Thioredoxin is a small redox protein that uses a pair of cysteines to reduce disulfide bonds in other proteins. The site considered here covers the tryptophan just before that pair, along with the neighbouring loops and helix ends.

Target sequence: MTTKQQFNNFAEMISGADVPVLVDFYAAWCGPCQMMAPILEQVNERLKSKIRIVKIDTDKYPQLASQYQIHALPTLVLFKQGQPVDRIEGVVPAPNLIEHLQALI

The starting design, an 89-residue minibinder: MTEEQFEYMKERFARHRAEEAKEDLKAGKTRREIFRDTLELMEKVLRERFGIEDEEELRRYMREVRRELRRAMREYYRKFRRLGYRFKR

A model of the two together, with the target as the first chain:
């Protein structure tokens, strides 16, 4: 899969979604990223039908990570109607993240 | 694994793990233990996440990872010393 194909597939997924998409940019060696997994499970439980959660491994997709200027890990980017509308760097407790997302979706 | 993927991961891994070493030092780990554990983590990632099975290829990648990690940890320990932290040897 070429870099252009990877980007086109990502862009199609984001643009084609009928709900906002929260993208978790992570890496396998990232300890704080592991802390986000149970937090995102709680977000998904609470907001399931109102949001879609997608995980992107930045080591497998470095040009995608570079395009969105992912420098800190984890980084969450919220997309609405194909456009990035919010960005959260670092670990955030589930109640705070849910309240924040509810205000944006 | 592409060369671009490896270069991207190598630098970022080394810097993030060196920064995280502060918490490991506070927990009582030595600098030698942190260095060894960190290299073991990357070797596991290369084998399990990127499917590198050839031992000579793995050794080549790990040689570069070791070099980059040593550089990053030296820089970060210098910063810690300026802030007054003391380390177990």
């Amino acid at each position: 899969m070429t870099t252009k194909q990877q980007f086109n597939n990502f862009a199609e997924m984001i643009s084609g979604a009928d709900v906002p998409v929260l993208v978790d940019f992570y890496a396998a060696w990232c300890g704080p990223c592991q802390m986000m997994a149970p937090i995102l499970e709680q977000v998904n439980e609470r907001l399931k039908s109102k949001i879609r959660i997608v995980k992107i491994d930045t080591d497998k997709y470095p040009q995608l990570a570079s395009q969105y200027q992912i420098h800190a890990l984890p980084t969450l980017v919220l997309f609405k109607q194909g456009q990035p509308v919010d960005r959260i760097e670092g670990v955030v407790p589930a109640p705070n993240l849910i309240e924040h997302l509810q205000a944006l979706i | 694994m592409t060369e671009e993927q490896f270069e991207y991961m190598k630098e970022r891994f080394a810097r993030h793990r060196a920064e995280e070493a502060k918490e490991d030092l506070k927990a009582g780990k030595t600098r030698r233990e942190i260095f060894r554990d960190t290299l073991e983590l990357m070797e596991k990632v290369l084998r399990e996440r990127f499917g590198i099975e050839d031992e000579e290829e793995l050794r080549r990648y790990m040689r570069e990872v070791r070099r980059e990690l040593r550089r990053a940890m030296r820089e970060y320990y210098r910063k810690f010393r300026r802030l007054g932290y003391r380390f177990k040897r």

Every structure and binding outcome described here is computed rather than measured.

The binder's first two helices surround target Trp29 with Met9, Arg12, Phe13, His16, Leu41, Met42 and Val45. They also reach a more polar stretch of the target, from Asp57 to Gln63. Each variant changes the binder, and is made from and compared with the best design so far.

## Position 13

What does Phe13→Trp do in the first helix? Predicted affinity decreases. The phenylalanine rests against target Trp29, and a larger ring may crowd that spot, though the variant has no reliable binding pose to confirm it.

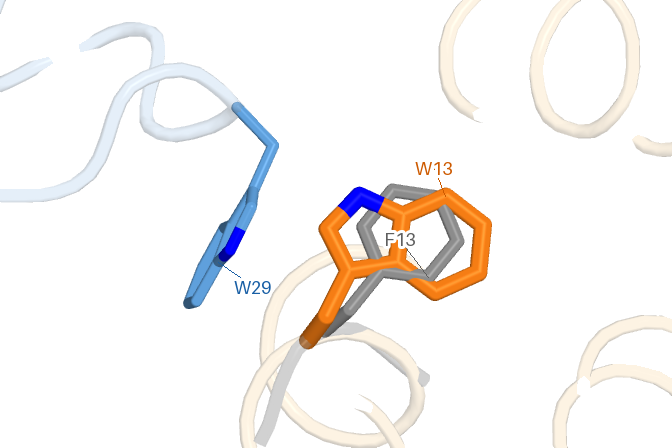
Phe13→Trp beside target Trp29, overlaid on the earlier pose, with the old side chain gray, the new one orange and the target blue. Only one of the repeated predictions is pictured each time, with dashes for its possible hydrogen bonds; the text follows the consensus of the predictions, so the two can differ.

## Positions 4 and 49

How does Glu4→Leu/Arg49→Lys fare? It ranks lower, with no dependable placement on the target. Glu4 hydrogen-bonds to target Gln63, while Arg49 bonds to target Tyr26 and Asp57. Leucine's side chain cannot hydrogen-bond and lysine has less reach than arginine, so either change could be responsible.

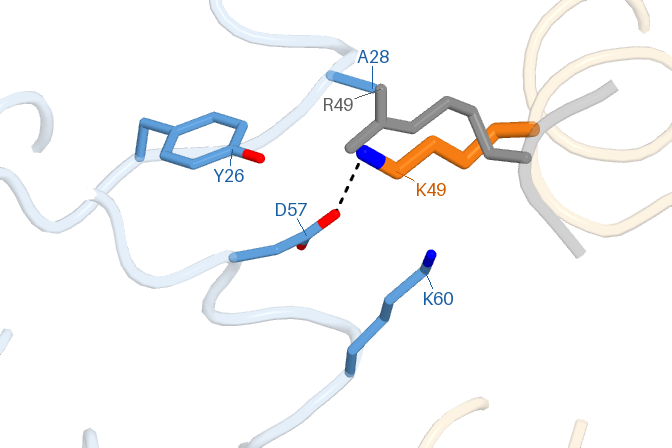
Arg49→Lys with target Tyr26, Ala28, Asp57 and Lys60.

## Positions 5 and 50

What about larger aromatics, with Gln5→Phe/Phe50→Trp? The predicted effect is negative. Gln5 hydrogen-bonds to the backbone of target Lys60, which a phenyl ring cannot replicate, and Phe50 lies against target Asp59 and Lys60. The new pose is uncertain, and the two effects cannot be separated.

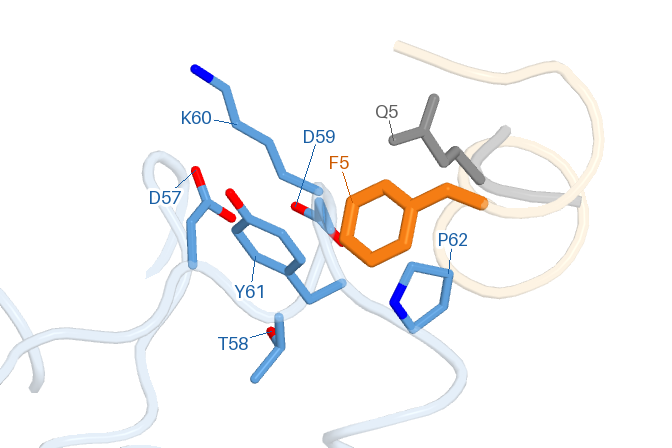
Gln5→Phe overlaid on the earlier pose, beside target Asp57 through Pro62.

## Positions 13 and 41

What happens with Phe13→Gln/Leu41→Arg, one change in each contacting helix? This is a poorer predicted binder. Both original residues touch target Trp29. Polar replacements probably cover its ring less well, although no trustworthy pose emerges.

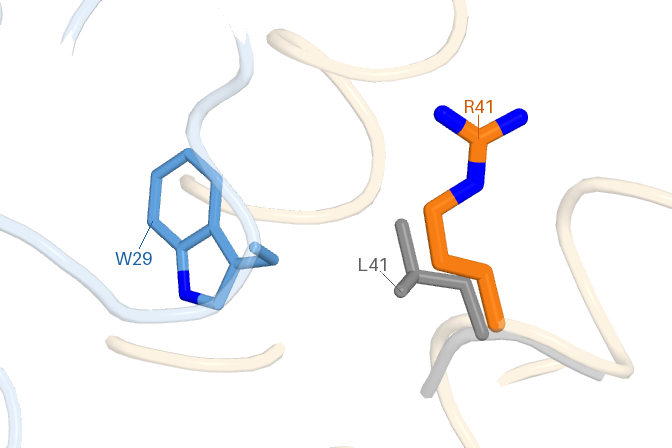
Leu41→Arg overlaid on the earlier pose, next to target Trp29.

## Positions 5 and 12

Does moving an arginine along the first helix, through Gln5→Arg/Arg12→Met, matter? Predicted affinity falls. Arg12 lies against target Trp29, hydrogen-bonds to target Thr58 and forms a salt bridge with target Asp59. Methionine could supply only the packing, and the variant's geometry is unresolved.

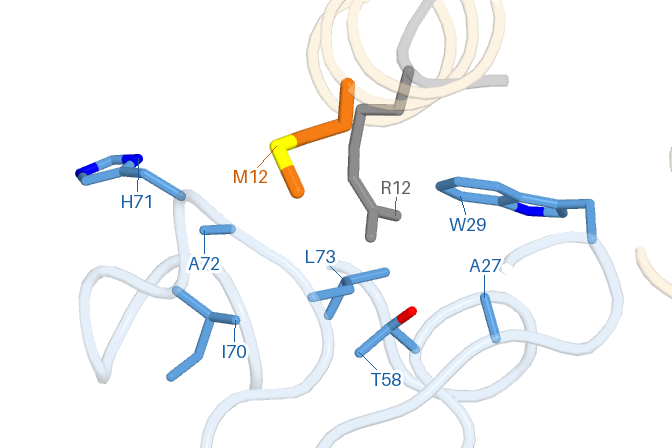
Arg12→Met with target residues including Trp29, Thr58 and Leu73.

## Positions 5 and 8

Where does Gln5→Glu/Tyr8→Phe rank? Lower than the starting design, and without a clear pose. Glutamate lacks the amide that Gln5 can offer the backbone of target Lys60. Tyr8, which sits against target Thr58 and Pro62, loses its hydroxyl. Either loss might count.

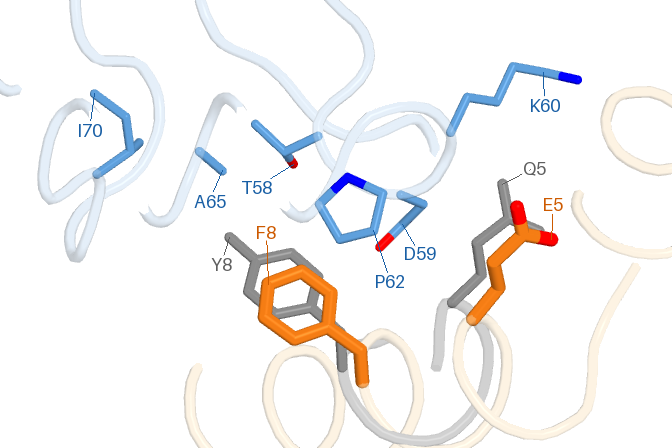
Gln5→Glu/Tyr8→Phe near target Thr58, Asp59, Lys60 and Pro62.

## Positions 12 and 42

What follows from Arg12→Tyr/Met42→Ile? Predicted affinity decreases. Tyrosine cannot keep the salt bridge to target Asp59, and branched isoleucine may fit target Trp29 less easily than flexible methionine. The complex is too uncertain to check either idea.

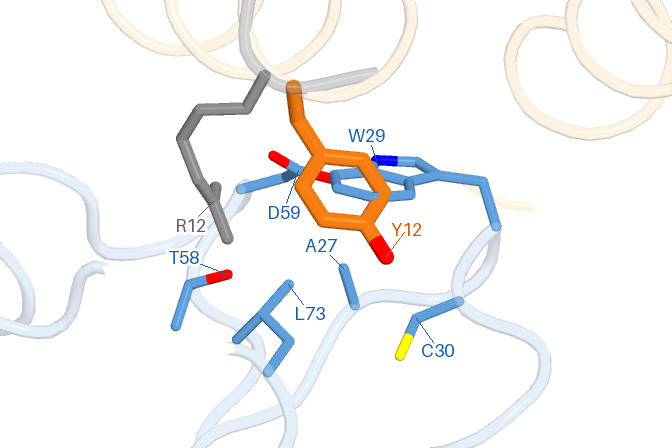
Arg12→Tyr overlaid on the earlier pose, near target Trp29, Thr58 and Asp59.

## Positions 9 and 45

How does the design respond to Met9→Thr/Val45→Phe? It ranks lower. Both original side chains meet target Trp29, with Met9 also touching target Asp59 and Val45 target Ala28. Threonine may leave a gap and phenylalanine may crowd, but the new contacts are unknown.

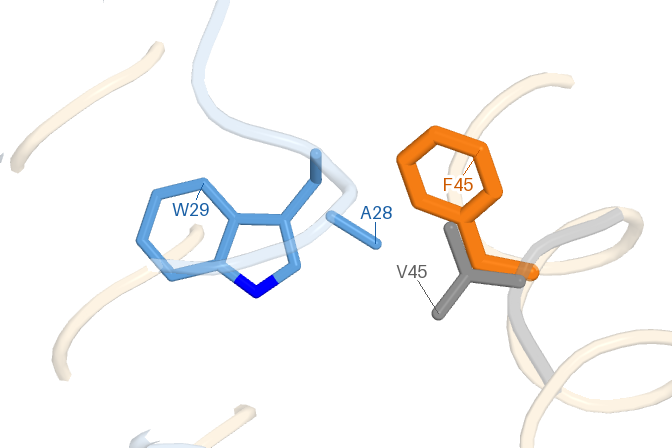
Val45→Phe beside target Ala28 and Trp29.

## Positions 16 and 50

And His16→Met/Phe50→Tyr? The predicted effect is negative, so the starting design remains the best so far. The pair removes a ring beside target Trp29 and adds a hydroxyl near target Asp59 and Lys60. Without a settled pose, the cause stays open.

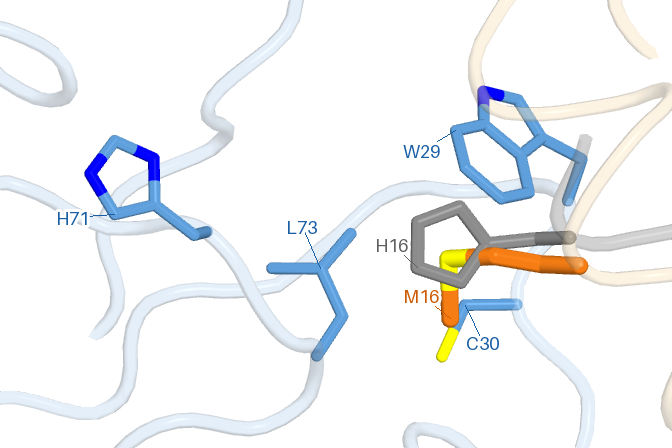
His16→Met with target Trp29, Cys30, His71 and Leu73.

## Positions 49 and 51

What does Arg49→Glu/Gly51→Asp do where the second helix meets a loop? Predicted affinity increases, and both changes are carried forward.

The contacts do not readily explain this. Glu49 still touches target Ala28, but gives up arginine's hydrogen bond to target Tyr26 and salt bridge to target Asp57. It also trades a like-charge approach to target Lys60 for one to that aspartate. Asp51 makes no lasting target contact, while binder Tyr8 gains packing against target Asp59.

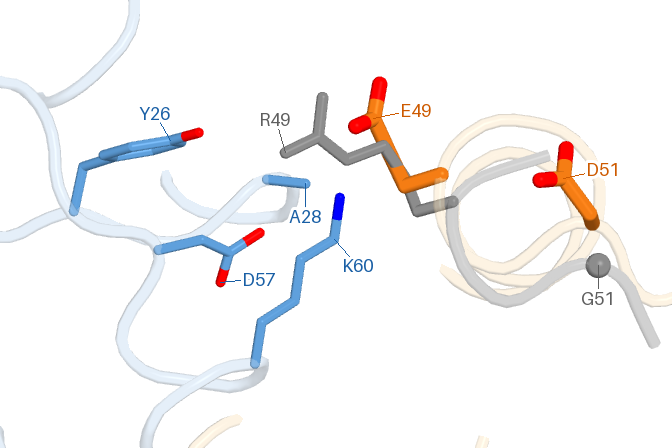
Arg49→Glu/Gly51→Asp with target Tyr26, Ala28, Asp57 and Lys60.

## Positions 37 and 50

How does Asp37→Glu/Phe50→Trp, both in the second helix, compare? It ranks higher, and the pair is kept. Position 37 has no stable target contact either way. Trp50 lies against target Asp59 and Lys60 as phenylalanine does, perhaps covering them more fully. It is not tested alone, however, and it also appears in the lower-ranking variant with Gln5→Phe, so context seems to matter.

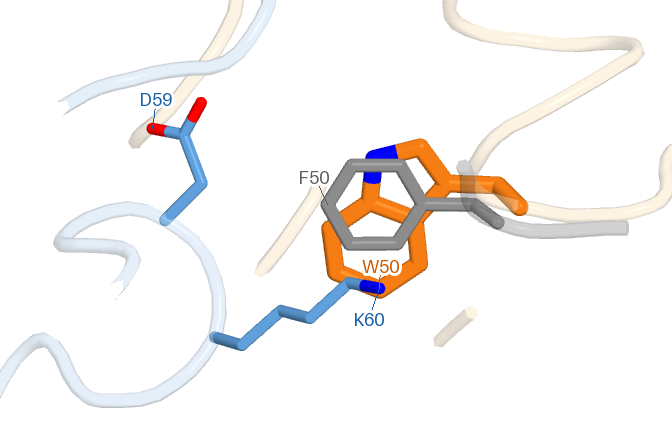
Phe50→Trp beside target Asp59 and Lys60.

## Position 1

Does Met1→Leu, at the binder's N-terminus, make a difference? It gives a poorer predicted binder. Neither residue holds a contact with the target, so the interface offers no explanation.

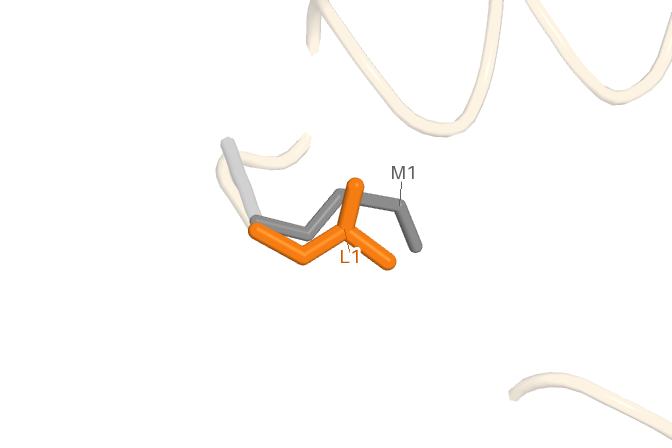
Met1→Leu, with no target residue near enough to draw.

## Positions 12 and 45

What is the effect of Arg12→Thr/Val45→Leu? Predicted affinity decreases sharply, and no reliable pose remains. Short, neutral threonine is unlikely to span target Trp29, Thr58 and Asp59 as arginine does. Leucine also adds bulk where valine fits against target Ala28 and Trp29.

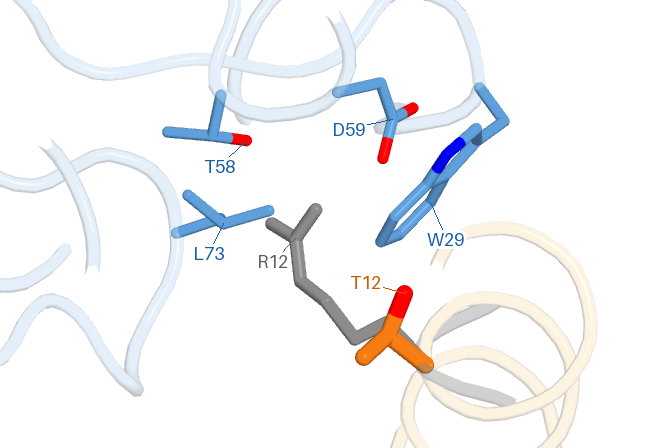
Arg12→Thr overlaid on the earlier pose, with target Trp29, Thr58, Asp59 and Leu73.

## Positions 8 and 20

How does Tyr8→Arg/Glu20→Leu play out in the first helix? The variant ranks lower. Like tyrosine, Arg8 touches target Pro62, and it adds a salt bridge to target Asp59 and a hydrogen bond to the backbone of target Thr58. Leu20 loses glutamate's glancing contact with target Pro32. The new polar bonds may not repay the loss of the aromatic ring, though position 20 could contribute too.

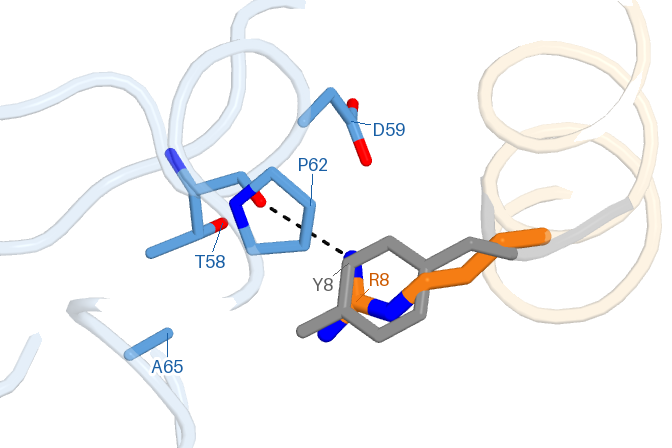
Tyr8→Arg with target Thr58, Asp59, Pro62 and Ala65.

## Position 51

What if Asp51→Gly restores the original loop residue? The predicted effect is strongly negative. Neither residue steadily touches the target, yet the backbone of binder Glu49 loses a hydrogen bond to target Lys60, while binder Glu20 settles against target Pro32. This single change shows that Asp51 matters here, possibly because it holds the end of the helix in shape better than flexible glycine.

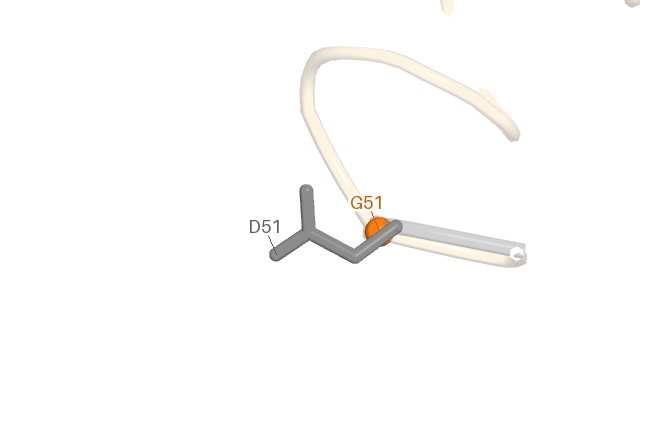
Asp51→Gly, with no target residue within drawing range.

## Positions 12 and 41

Where does Arg12→Tyr/Leu41→Val land? It ranks far lower and cannot be placed with confidence. Tyrosine removes the charge that pairs with target Asp59, and valine shortens a side chain that reaches target Trp29. Both plausibly contribute.

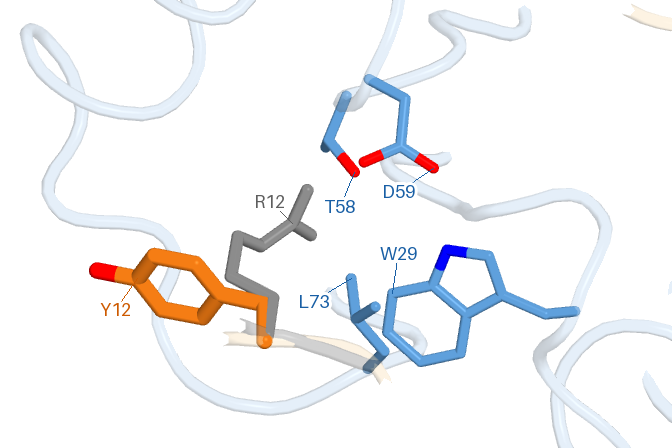
Arg12→Tyr overlaid on the earlier pose, among target Trp29, Thr58, Asp59 and Leu73.

## Position 17

What comes of Arg17→Lys in the first helix? It yields a better predicted binder and is kept. Arginine has no consistent target contact, whereas lysine rests against target Trp29 and hydrogen-bonds to its backbone. The charge is unchanged, so the gain probably reflects the fit of a slimmer side chain.

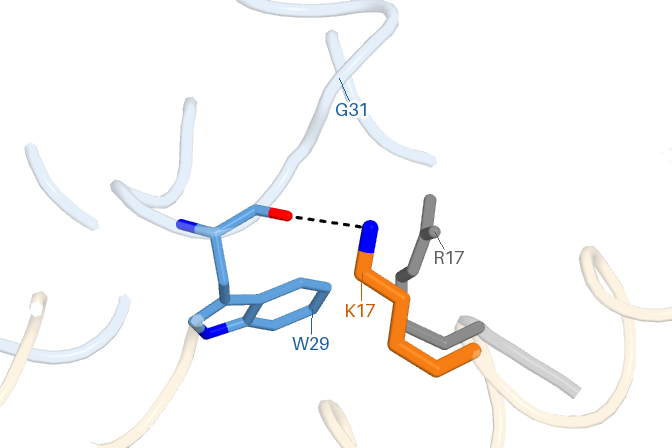
Arg17→Lys beside target Trp29 and Gly31.

## The resulting design

The best design overall carries Arg17→Lys/Asp37→Glu/Arg49→Glu/Phe50→Trp/Gly51→Asp. It ranks far higher than the start and has a confidently predicted interface.

Its sequence: MTEEQFEYMKERFARHKAEEAKEDLKAGKTRREIFRETLELMEKVLREEWDIEDEEELRRYMREVRRELRRAMREYYRKFRRLGYRFKR

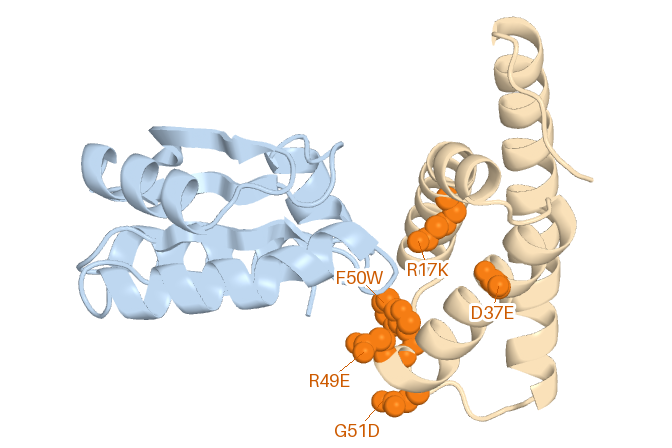
The final complex, with the target pale blue, the binder pale orange and the changed side chains as orange spheres.

## What this target wants

The predictions favor a close-fitting, largely hydrophobic pocket for target Trp29, built from binder Met9, Phe13, His16, Leu41, Met42 and Val45, with Lys17 reaching the tryptophan's backbone. They also favor arginine at binder position 12, linking that pocket to target Thr58 and Asp59. Every variant replacing it ranks lower, although each carries a second change.

Along the target's polar stretch, the preferred binder has hydrogen-bonding Glu4 and Gln5 and aromatic Tyr8 and Trp50. Asp51 and Lys17 are each supported by a single-change comparison, whereas Glu37, Glu49 and Trp50 are supported only as members of pairs.

The predictions argue against tryptophan at binder position 13 and glycine at 51. More tentatively, they discourage resizing the pocket's hydrophobic side chains, making them polar, or trading the ring at position 8 for a salt bridge.